Single and paired substitutions in a nanobody against a nucleotidyl transferase domain

The target is a polymerase nucleotidyl transferase domain-containing protein from Desulfuromonadales, possibly one domain of a larger chain. Its site combines strands, flanking helices and a loop, with both nonpolar and charged residues. Every structure and binding outcome here is computed, not measured.

Target sequence: MPLSAGDRALALELKERLAGLGELVEFRVFGPRLRGDEARDMDVWAVFATVDGTLQMQVDAACIAVGFENGVTLCPLISSQNEASSPDAPPIVQKIRSEGVQI

Starting nanobody sequence: QVQLQESGGGLVQAGGSLRLSCAASERTSSIYNMGWFRQGPGKEREFAAAINWSGGSTYYADSVKGRFTISRDNDKNTVYLQMNSLKPDDTAVYYCAARTYYGYSTKFDPDYFAYWGQGTQVTVSS

Here is the predicted structure of the unmutated complex.
């Protein structure tokens, strides 16, 4: 199912905030919200060139801030570019690339 | 690449205890947490316990809370699962798993874990 206009606008707002934190390579919405479920959560996948604990903390803070402003729980999954392209990437990565909406 | 090796499984009487170990092949800053999943006969693989590599926060499935304790030794890249008060329903193959920077959330769906051990059998007899 396509994202609603409101959900796309929210995802774009989050993407813009995350792009200011690091080199953002890929950003997708995935999970139940794409399937028309009434989930209050929006799951997002953000791929950065590199990831460390500081970036993860900043992403968490951005998700809290944007989510609070919009009444949505934003659930980030973040990966480095190397992790996302690894043959050892967990199954969720392939699922996101096949089913997720690129923003 | 992280390789995980479990040990410590076996046969134990109900009410008994076992301690599982899982050694990671290398120290890596990319590991976010490690934990244990289990798969009983005819069941889907389910979360049992996990521990964050940084900060040491622990998480347990309701079915094991109060009976199982997860711990870690960062110098040895090893996590331990102390299993007490074992019940026949705890019979399963126990898998060690490791998760990298694929999220901060407390979601413990197997699809989020990049690295898996080969499993160790725990059998609890009545």

Numbering is sequential along each chain, without an antibody scheme. All substitutions are in the nanobody, within its CDR3 loop unless noted, and each round modifies the running best and is compared with it.

Round 1. For predicted binding, p.Gly103Ala is beneficial. Glycine only brushes target Pro76, Leu77 and Ile78, and alanine only the first two. Nanobody Tyr101, however, gains contacts with target Ser79 and Val93 and a hydrogen bond to the Glu83 backbone. Alanine may help indirectly by restricting the loop, and it is carried forward.

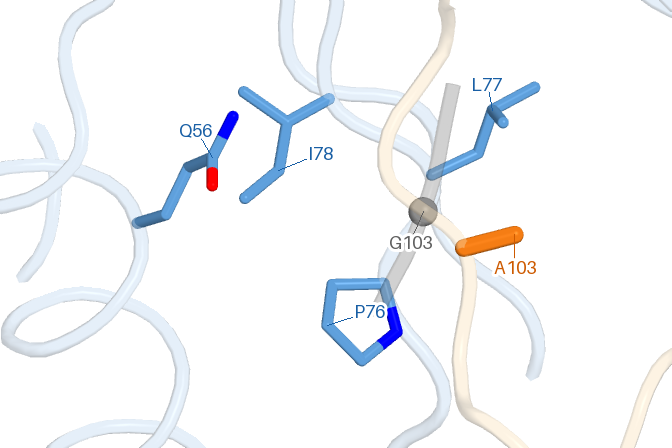
p.Gly103Ala near target Pro76, Leu77 and Ile78, with the old side chain gray, the new one orange and target residues blue. Throughout, dashed lines are the polar contacts of just the one model drawn; the text counts only contacts that most of the models share.

Round 2. In the p.Lys107Leu variant, predicted recognition is poorer than in the running best. Lysine forms salt bridges with target Asp41 and Asp43 and rests against Cys75. Leucine makes no lasting contact, and the nanobody docks differently. This acidic pair probably needs a positive partner.

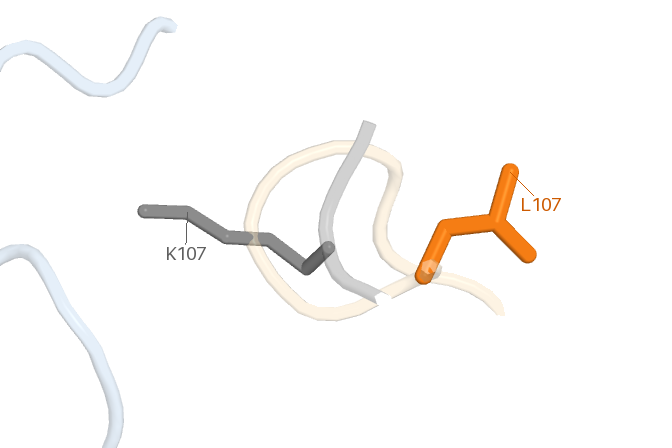
p.Lys107Leu, with the old nanobody superposed on the new pose.

Round 3. Assessed p.Asp111Met. Predicted verdict: loss. Both residues contact target Pro91 and Ile92 and form a backbone hydrogen bond with Ile92. Methionine touches target Lys95 but cannot reproduce the aspartate's salt bridge to it, which likely explains the decline.

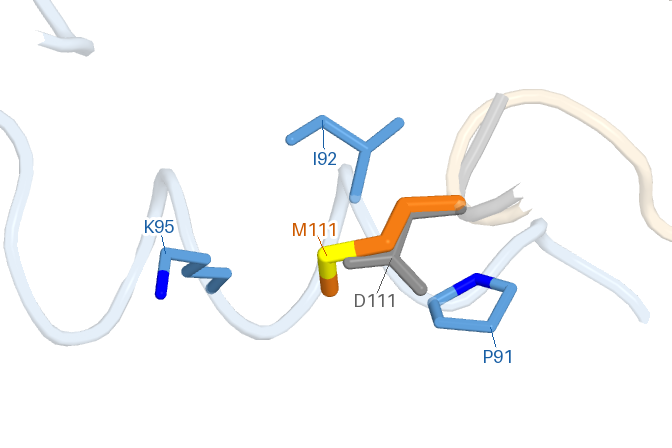
p.Asp111Met beside target Pro91, Ile92 and Lys95.

Round 4. For modelled binding, p.Tyr101Gly is harmful. Tyrosine lies against target Leu77, Ser79, Glu83, Ala89, Pro90 and Val93 and hydrogen-bonds to the Glu83 and Ala84 backbone. Glycine merely grazes Glu83. The pose shifts, and nanobody Tyr102 loses target Asp60 and Ile78. New contacts elsewhere apparently cannot compensate for the vacated space.

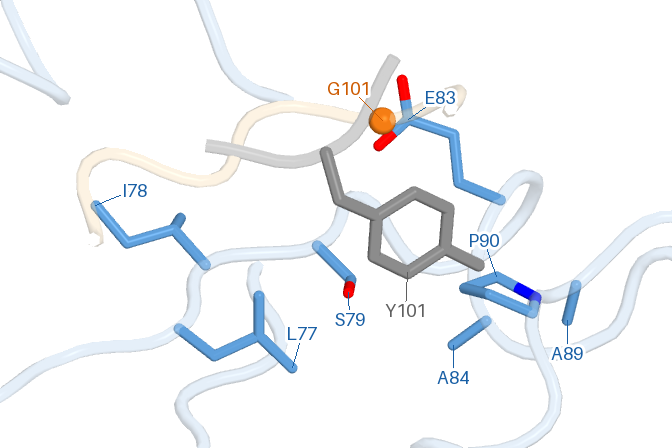
p.Tyr101Gly among target Leu77, Ser79, Glu83 and Pro90.

Round 5. In the p.Tyr112Leu variant, computed recognition is far poorer than in the running best. Tyrosine sits against target Leu77 and Ile92, whereas the variant cannot be placed reliably on the target. This nonpolar patch may need a broad ring, although no dependable contacts are available to show why.

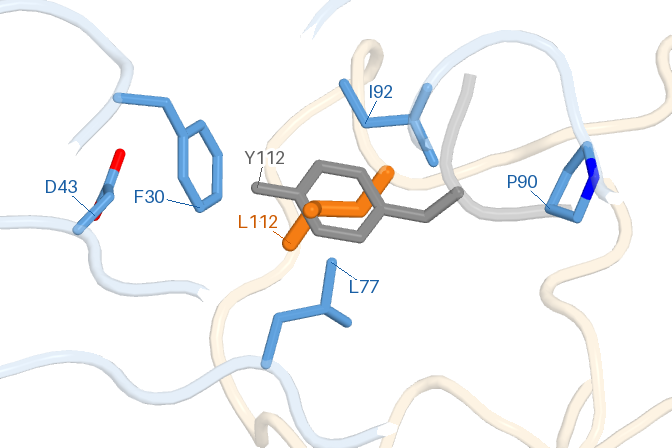
p.Tyr112Leu near target Phe30, Leu77 and Ile92.

Round 6. Assessed p.Tyr101Ile. Predicted verdict: roughly neutral. Of the tyrosine's contacts, isoleucine keeps only target Leu77 and Pro90. Nanobody Tyr104 also loses target Cys75, and nanobody Lys107 its bridge to Asp41. Since glycine fares worse, nonpolar bulk at position 101 seems to matter more than hydrogen bonding. Tyrosine stays.

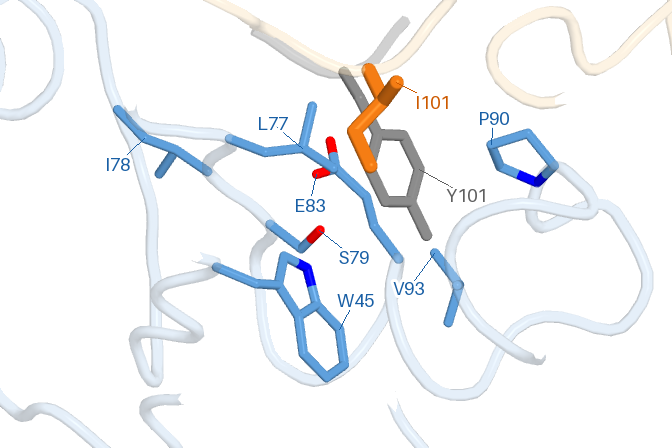
p.Tyr101Ile near target Leu77, Glu83 and Pro90.

Round 7. For predicted binding, p.Ala114Tyr is severely harmful. Alanine fits against target Pro90, but with tyrosine no reliable binding arrangement emerges. The large ring plausibly has too little room beside the target loop.

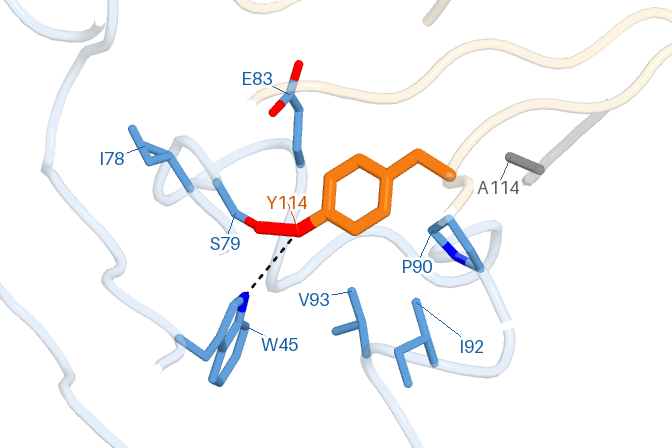
p.Ala114Tyr near target Glu83, Pro90 and Ile92.

Round 8. In the p.Tyr102Trp + p.Tyr112Phe variant, modelled recognition is poorer than in the running best. Nanobody Tyr102 contacts target Gln56, Asp60 and Ile78, hydrogen-bonding to Asp60 and, backbone to backbone, to Ile78. Tryptophan retains only the Gln56 contact. Phenylalanine at 112 keeps target Leu77 and Ile92 and adds Phe30. The losses point toward position 102, but the two effects are not separated.

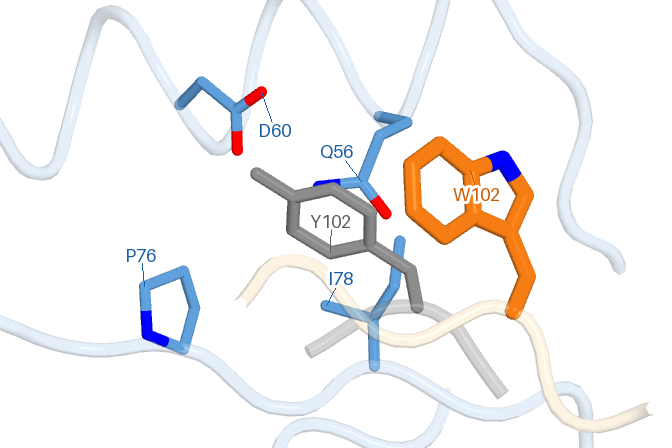
p.Tyr102Trp beside target Gln56, Asp60 and Ile78.

Round 9. Assessed p.Tyr101Leu. Predicted verdict: gain. Leucine gives up the tyrosine's hydrogen bonds but keeps target Leu77, Glu83 and Pro90. Nanobody Ala103 now rests on target Leu77, and Tyr104 gains target Asp60 while losing Cys75 and its backbone bond to Pro76. Nanobody Lys107 also loses Cys75. Leucine's shape may suit this hollow better than tyrosine's or isoleucine's, though the contacts alone do not establish that. It is carried forward.

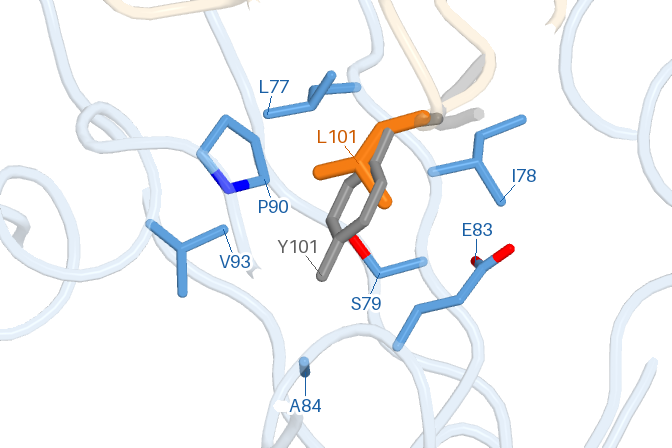
p.Tyr101Leu among target Leu77, Glu83 and Pro90.

Round 10. For computed binding, p.Tyr102Phe is harmful. Phenylalanine preserves the contacts with target Gln56 and Ile78, including the backbone bond, but loses Asp60 altogether. Nanobody Tyr104 regains its backbone bond to target Pro76, to no net benefit. Only a hydroxyl is removed, so its hydrogen bond to Asp60 probably matters.

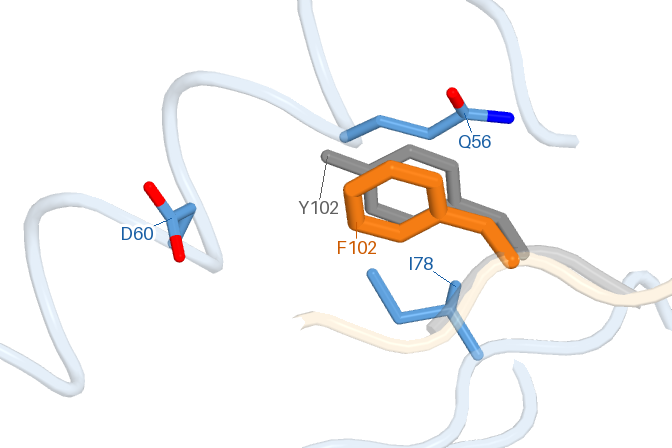
p.Tyr102Phe beside target Gln56, Asp60 and Ile78.

Round 11. In the p.Asp111Leu + p.Tyr112Phe variant, predicted recognition is poorer than in the running best. Leucine keeps target Pro91 and Ile92 but replaces the salt bridge to Lys95 with simple contact. Phenylalanine again adds target Phe30, and nanobody Tyr104 bonds to the target Pro76 backbone. The missing charge is a plausible cause, although this pair does not isolate it.

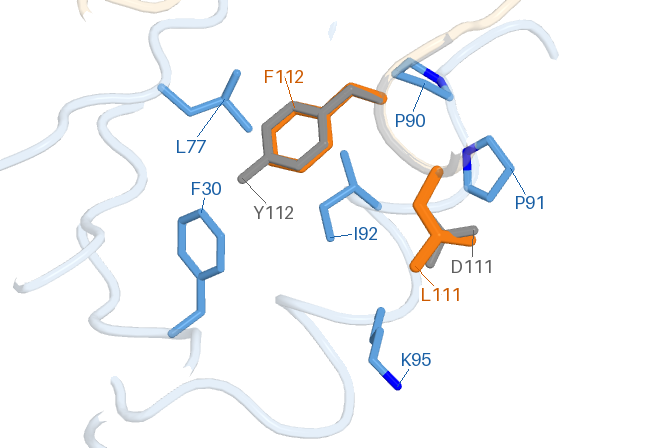
p.Asp111Leu + p.Tyr112Phe near target Phe30, Leu77, Ile92 and Lys95.

Round 12. Assessed p.Thr100Ser + p.Phe113Ile. Predicted verdict: large loss. Threonine only skims target Glu83 and Pro90, and phenylalanine Pro90 and Pro91, yet the variant has no dependable docked position. Such faint contacts do not explain the result. Either original residue, or both, may support the shape of CDR3.

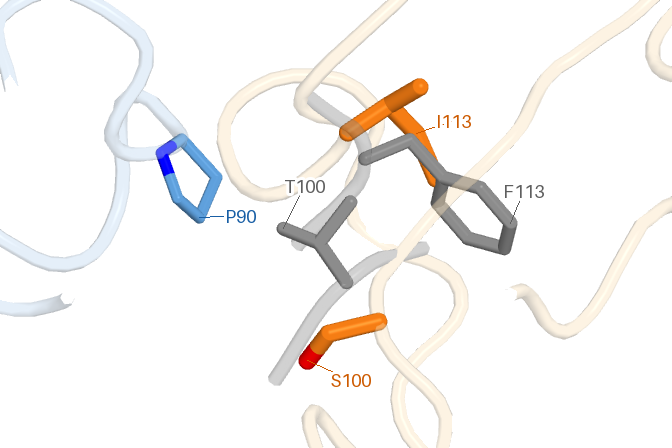
p.Thr100Ser + p.Phe113Ile near target Pro90, with the variant superposed on the earlier pose.

Round 13. For modelled binding, p.Tyr102Arg + p.Tyr115Phe is severely harmful. Arginine keeps target Gln56 and the Ile78 backbone bond but, despite its charge, does not engage Asp60. Phenylalanine still touches target Asp88 but loses the tyrosine's hydrogen bond to it. Nanobody Leu101 and Ala103 also lose target Glu83 and Leu77, respectively. Removing two hydroxyl-to-aspartate bonds may account for the drop, in unknown shares.

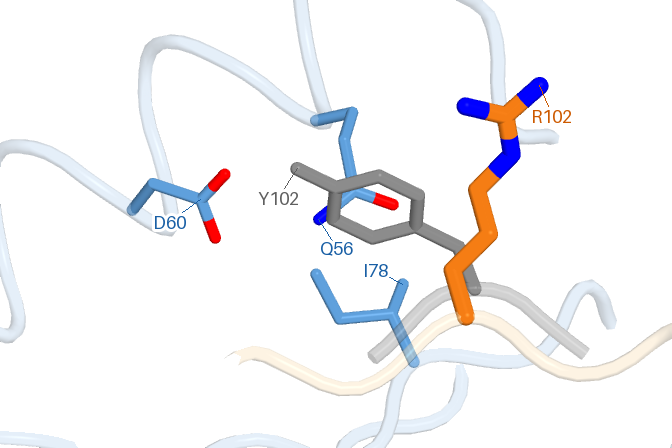
p.Tyr102Arg beside target Gln56, Asp60 and Ile78.

Round 14. In the p.Gly55Ser variant, computed recognition is about equal to that of the running best. Neither residue at this CDR2 position holds a contact with the target. Nanobody Tyr104 regains its backbone bond to target Pro76 without evident benefit, and glycine stays.

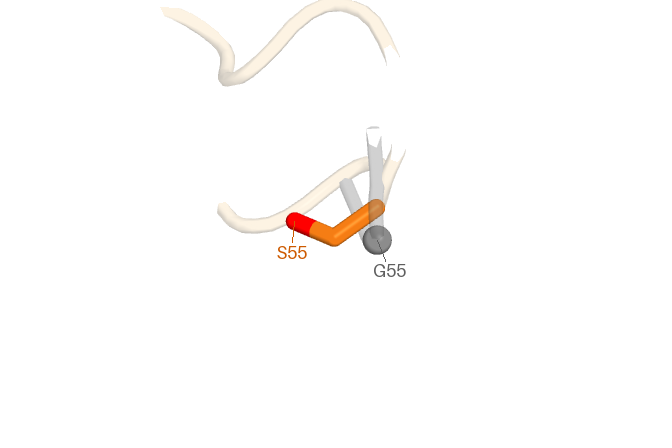
p.Gly55Ser, with no target residue close enough to draw.

Round 15. Assessed p.Asp111Leu. Predicted verdict: loss. Leucine keeps the backbone bond to target Ile92 and touches Ile92 and Lys95, but the Pro91 contact and the salt bridge disappear. This substitution is thus unfavorable even without the change at 112. Together with methionine, it suggests that nonpolar contact cannot replace charge pairing here.

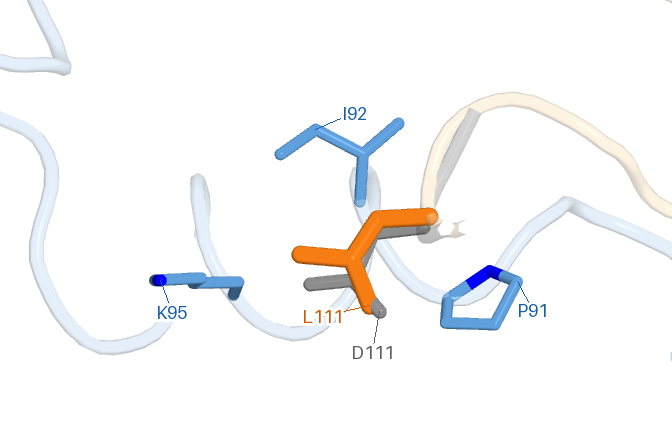
p.Asp111Leu beside target Pro91, Ile92 and Lys95.

Round 16. For predicted binding, p.Tyr104His + p.Ala114Ser is beneficial. Histidine keeps target Pro76, trades Asp60 for Cys75 and forms the backbone bond to Pro76. Serine exchanges alanine's contact with target Pro90 for a hydrogen bond to the Asp88 backbone. Nanobody Lys107 regains target Cys75, while Ala103 loses Leu77. A smaller ring may fit the strand better, and serine adds polarity with little bulk. Neither can be credited alone, and both are carried forward.

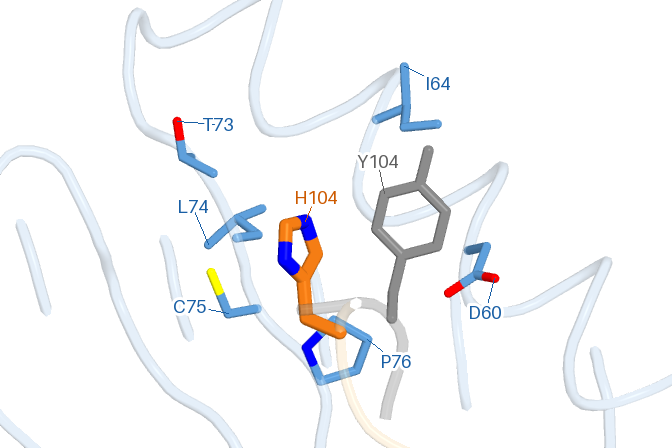
p.Tyr104His near target Asp60, Cys75 and Pro76.

Round 17. In the p.Gly55Ser variant of the updated design, modelled recognition is about equal to that of the running best. This CDR2 position again makes no persistent target contact with either residue, which likely explains the indifference. Glycine is retained.

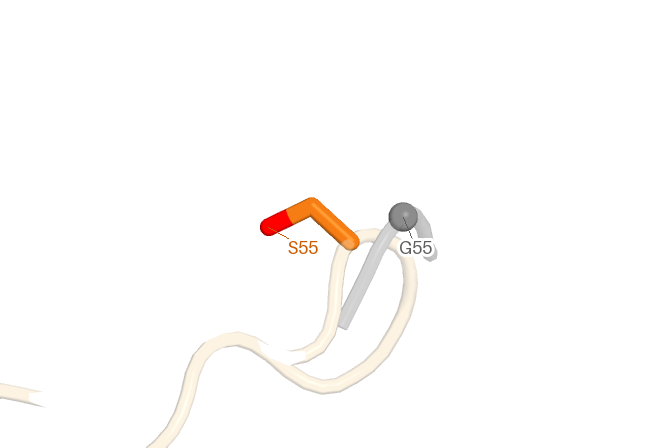
p.Gly55Ser in the updated design, with no target residue close enough to draw.

Round 18. Assessed p.Lys107Ser + p.Phe113Tyr. Predicted verdict: large loss. Serine forfeits the salt bridges to target Asp41 and Asp43 and the Cys75 contact. Tyrosine, like phenylalanine, only grazes target Pro90 and Pro91. Nanobody His104 leaves target Cys75 and hydrogen-bonds to Asp60. The lost charge is the likelier cause, given round 2, but position 113 may contribute.

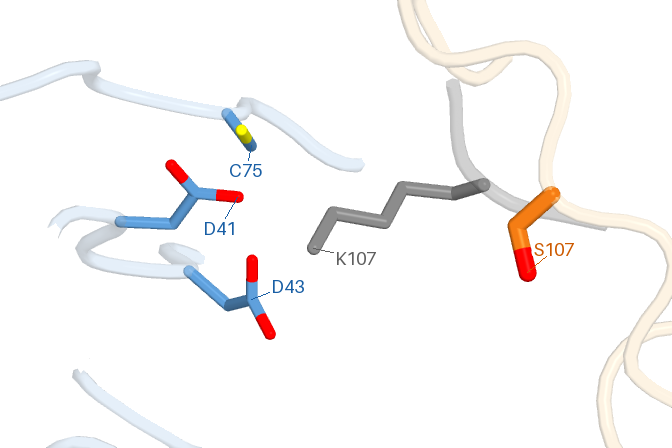
p.Lys107Ser near target Asp41, Asp43 and Cys75.

The overall best design comes from round 16 and carries p.Tyr101Leu + p.Gly103Ala + p.Tyr104His + p.Ala114Ser. It is predicted to bind far better than the starting nanobody, with a confidently modelled interface.

Final nanobody sequence: QVQLQESGGGLVQAGGSLRLSCAASERTSSIYNMGWFRQGPGKEREFAAAINWSGGSTYYADSVKGRFTISRDNDKNTVYLQMNSLKPDDTAVYYCAARTLYAHSTKFDPDYFSYWGQGTQVTVSS

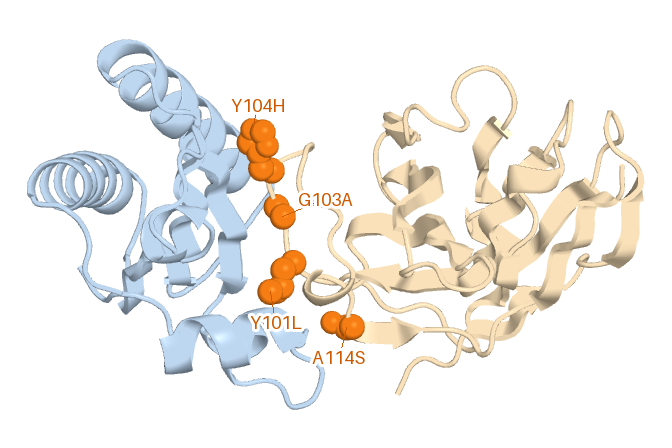
The final complex, with the target pale blue, the nanobody pale orange and side chains that differ from the start as orange spheres.

The predictions favor a CDR3 that matches this target's charges while covering its nonpolar surface. They favor Lys107 opposite target Asp41 and Asp43, Asp111 opposite target Lys95, and the Tyr102 hydroxyl toward target Asp60. Nonpolar coverage comes from nanobody Leu101 on target Leu77 and Pro90, and from the Tyr112 ring on target Phe30, Leu77 and Ile92. Alanine is preferred to glycine at nanobody position 103. Nanobody His104, along target Cys75 and Pro76, and the small, polar Ser114, at the Asp88 backbone, are supported as a pair. Nanobody Tyr115 also bonds to target Asp88, though its contribution is not isolated. The predictions argue against removing the charge at 107 or 111, losing the hydroxyl at 102, emptying 101, placing leucine at 112 or a large ring at 114, and changing 100 and 113 together.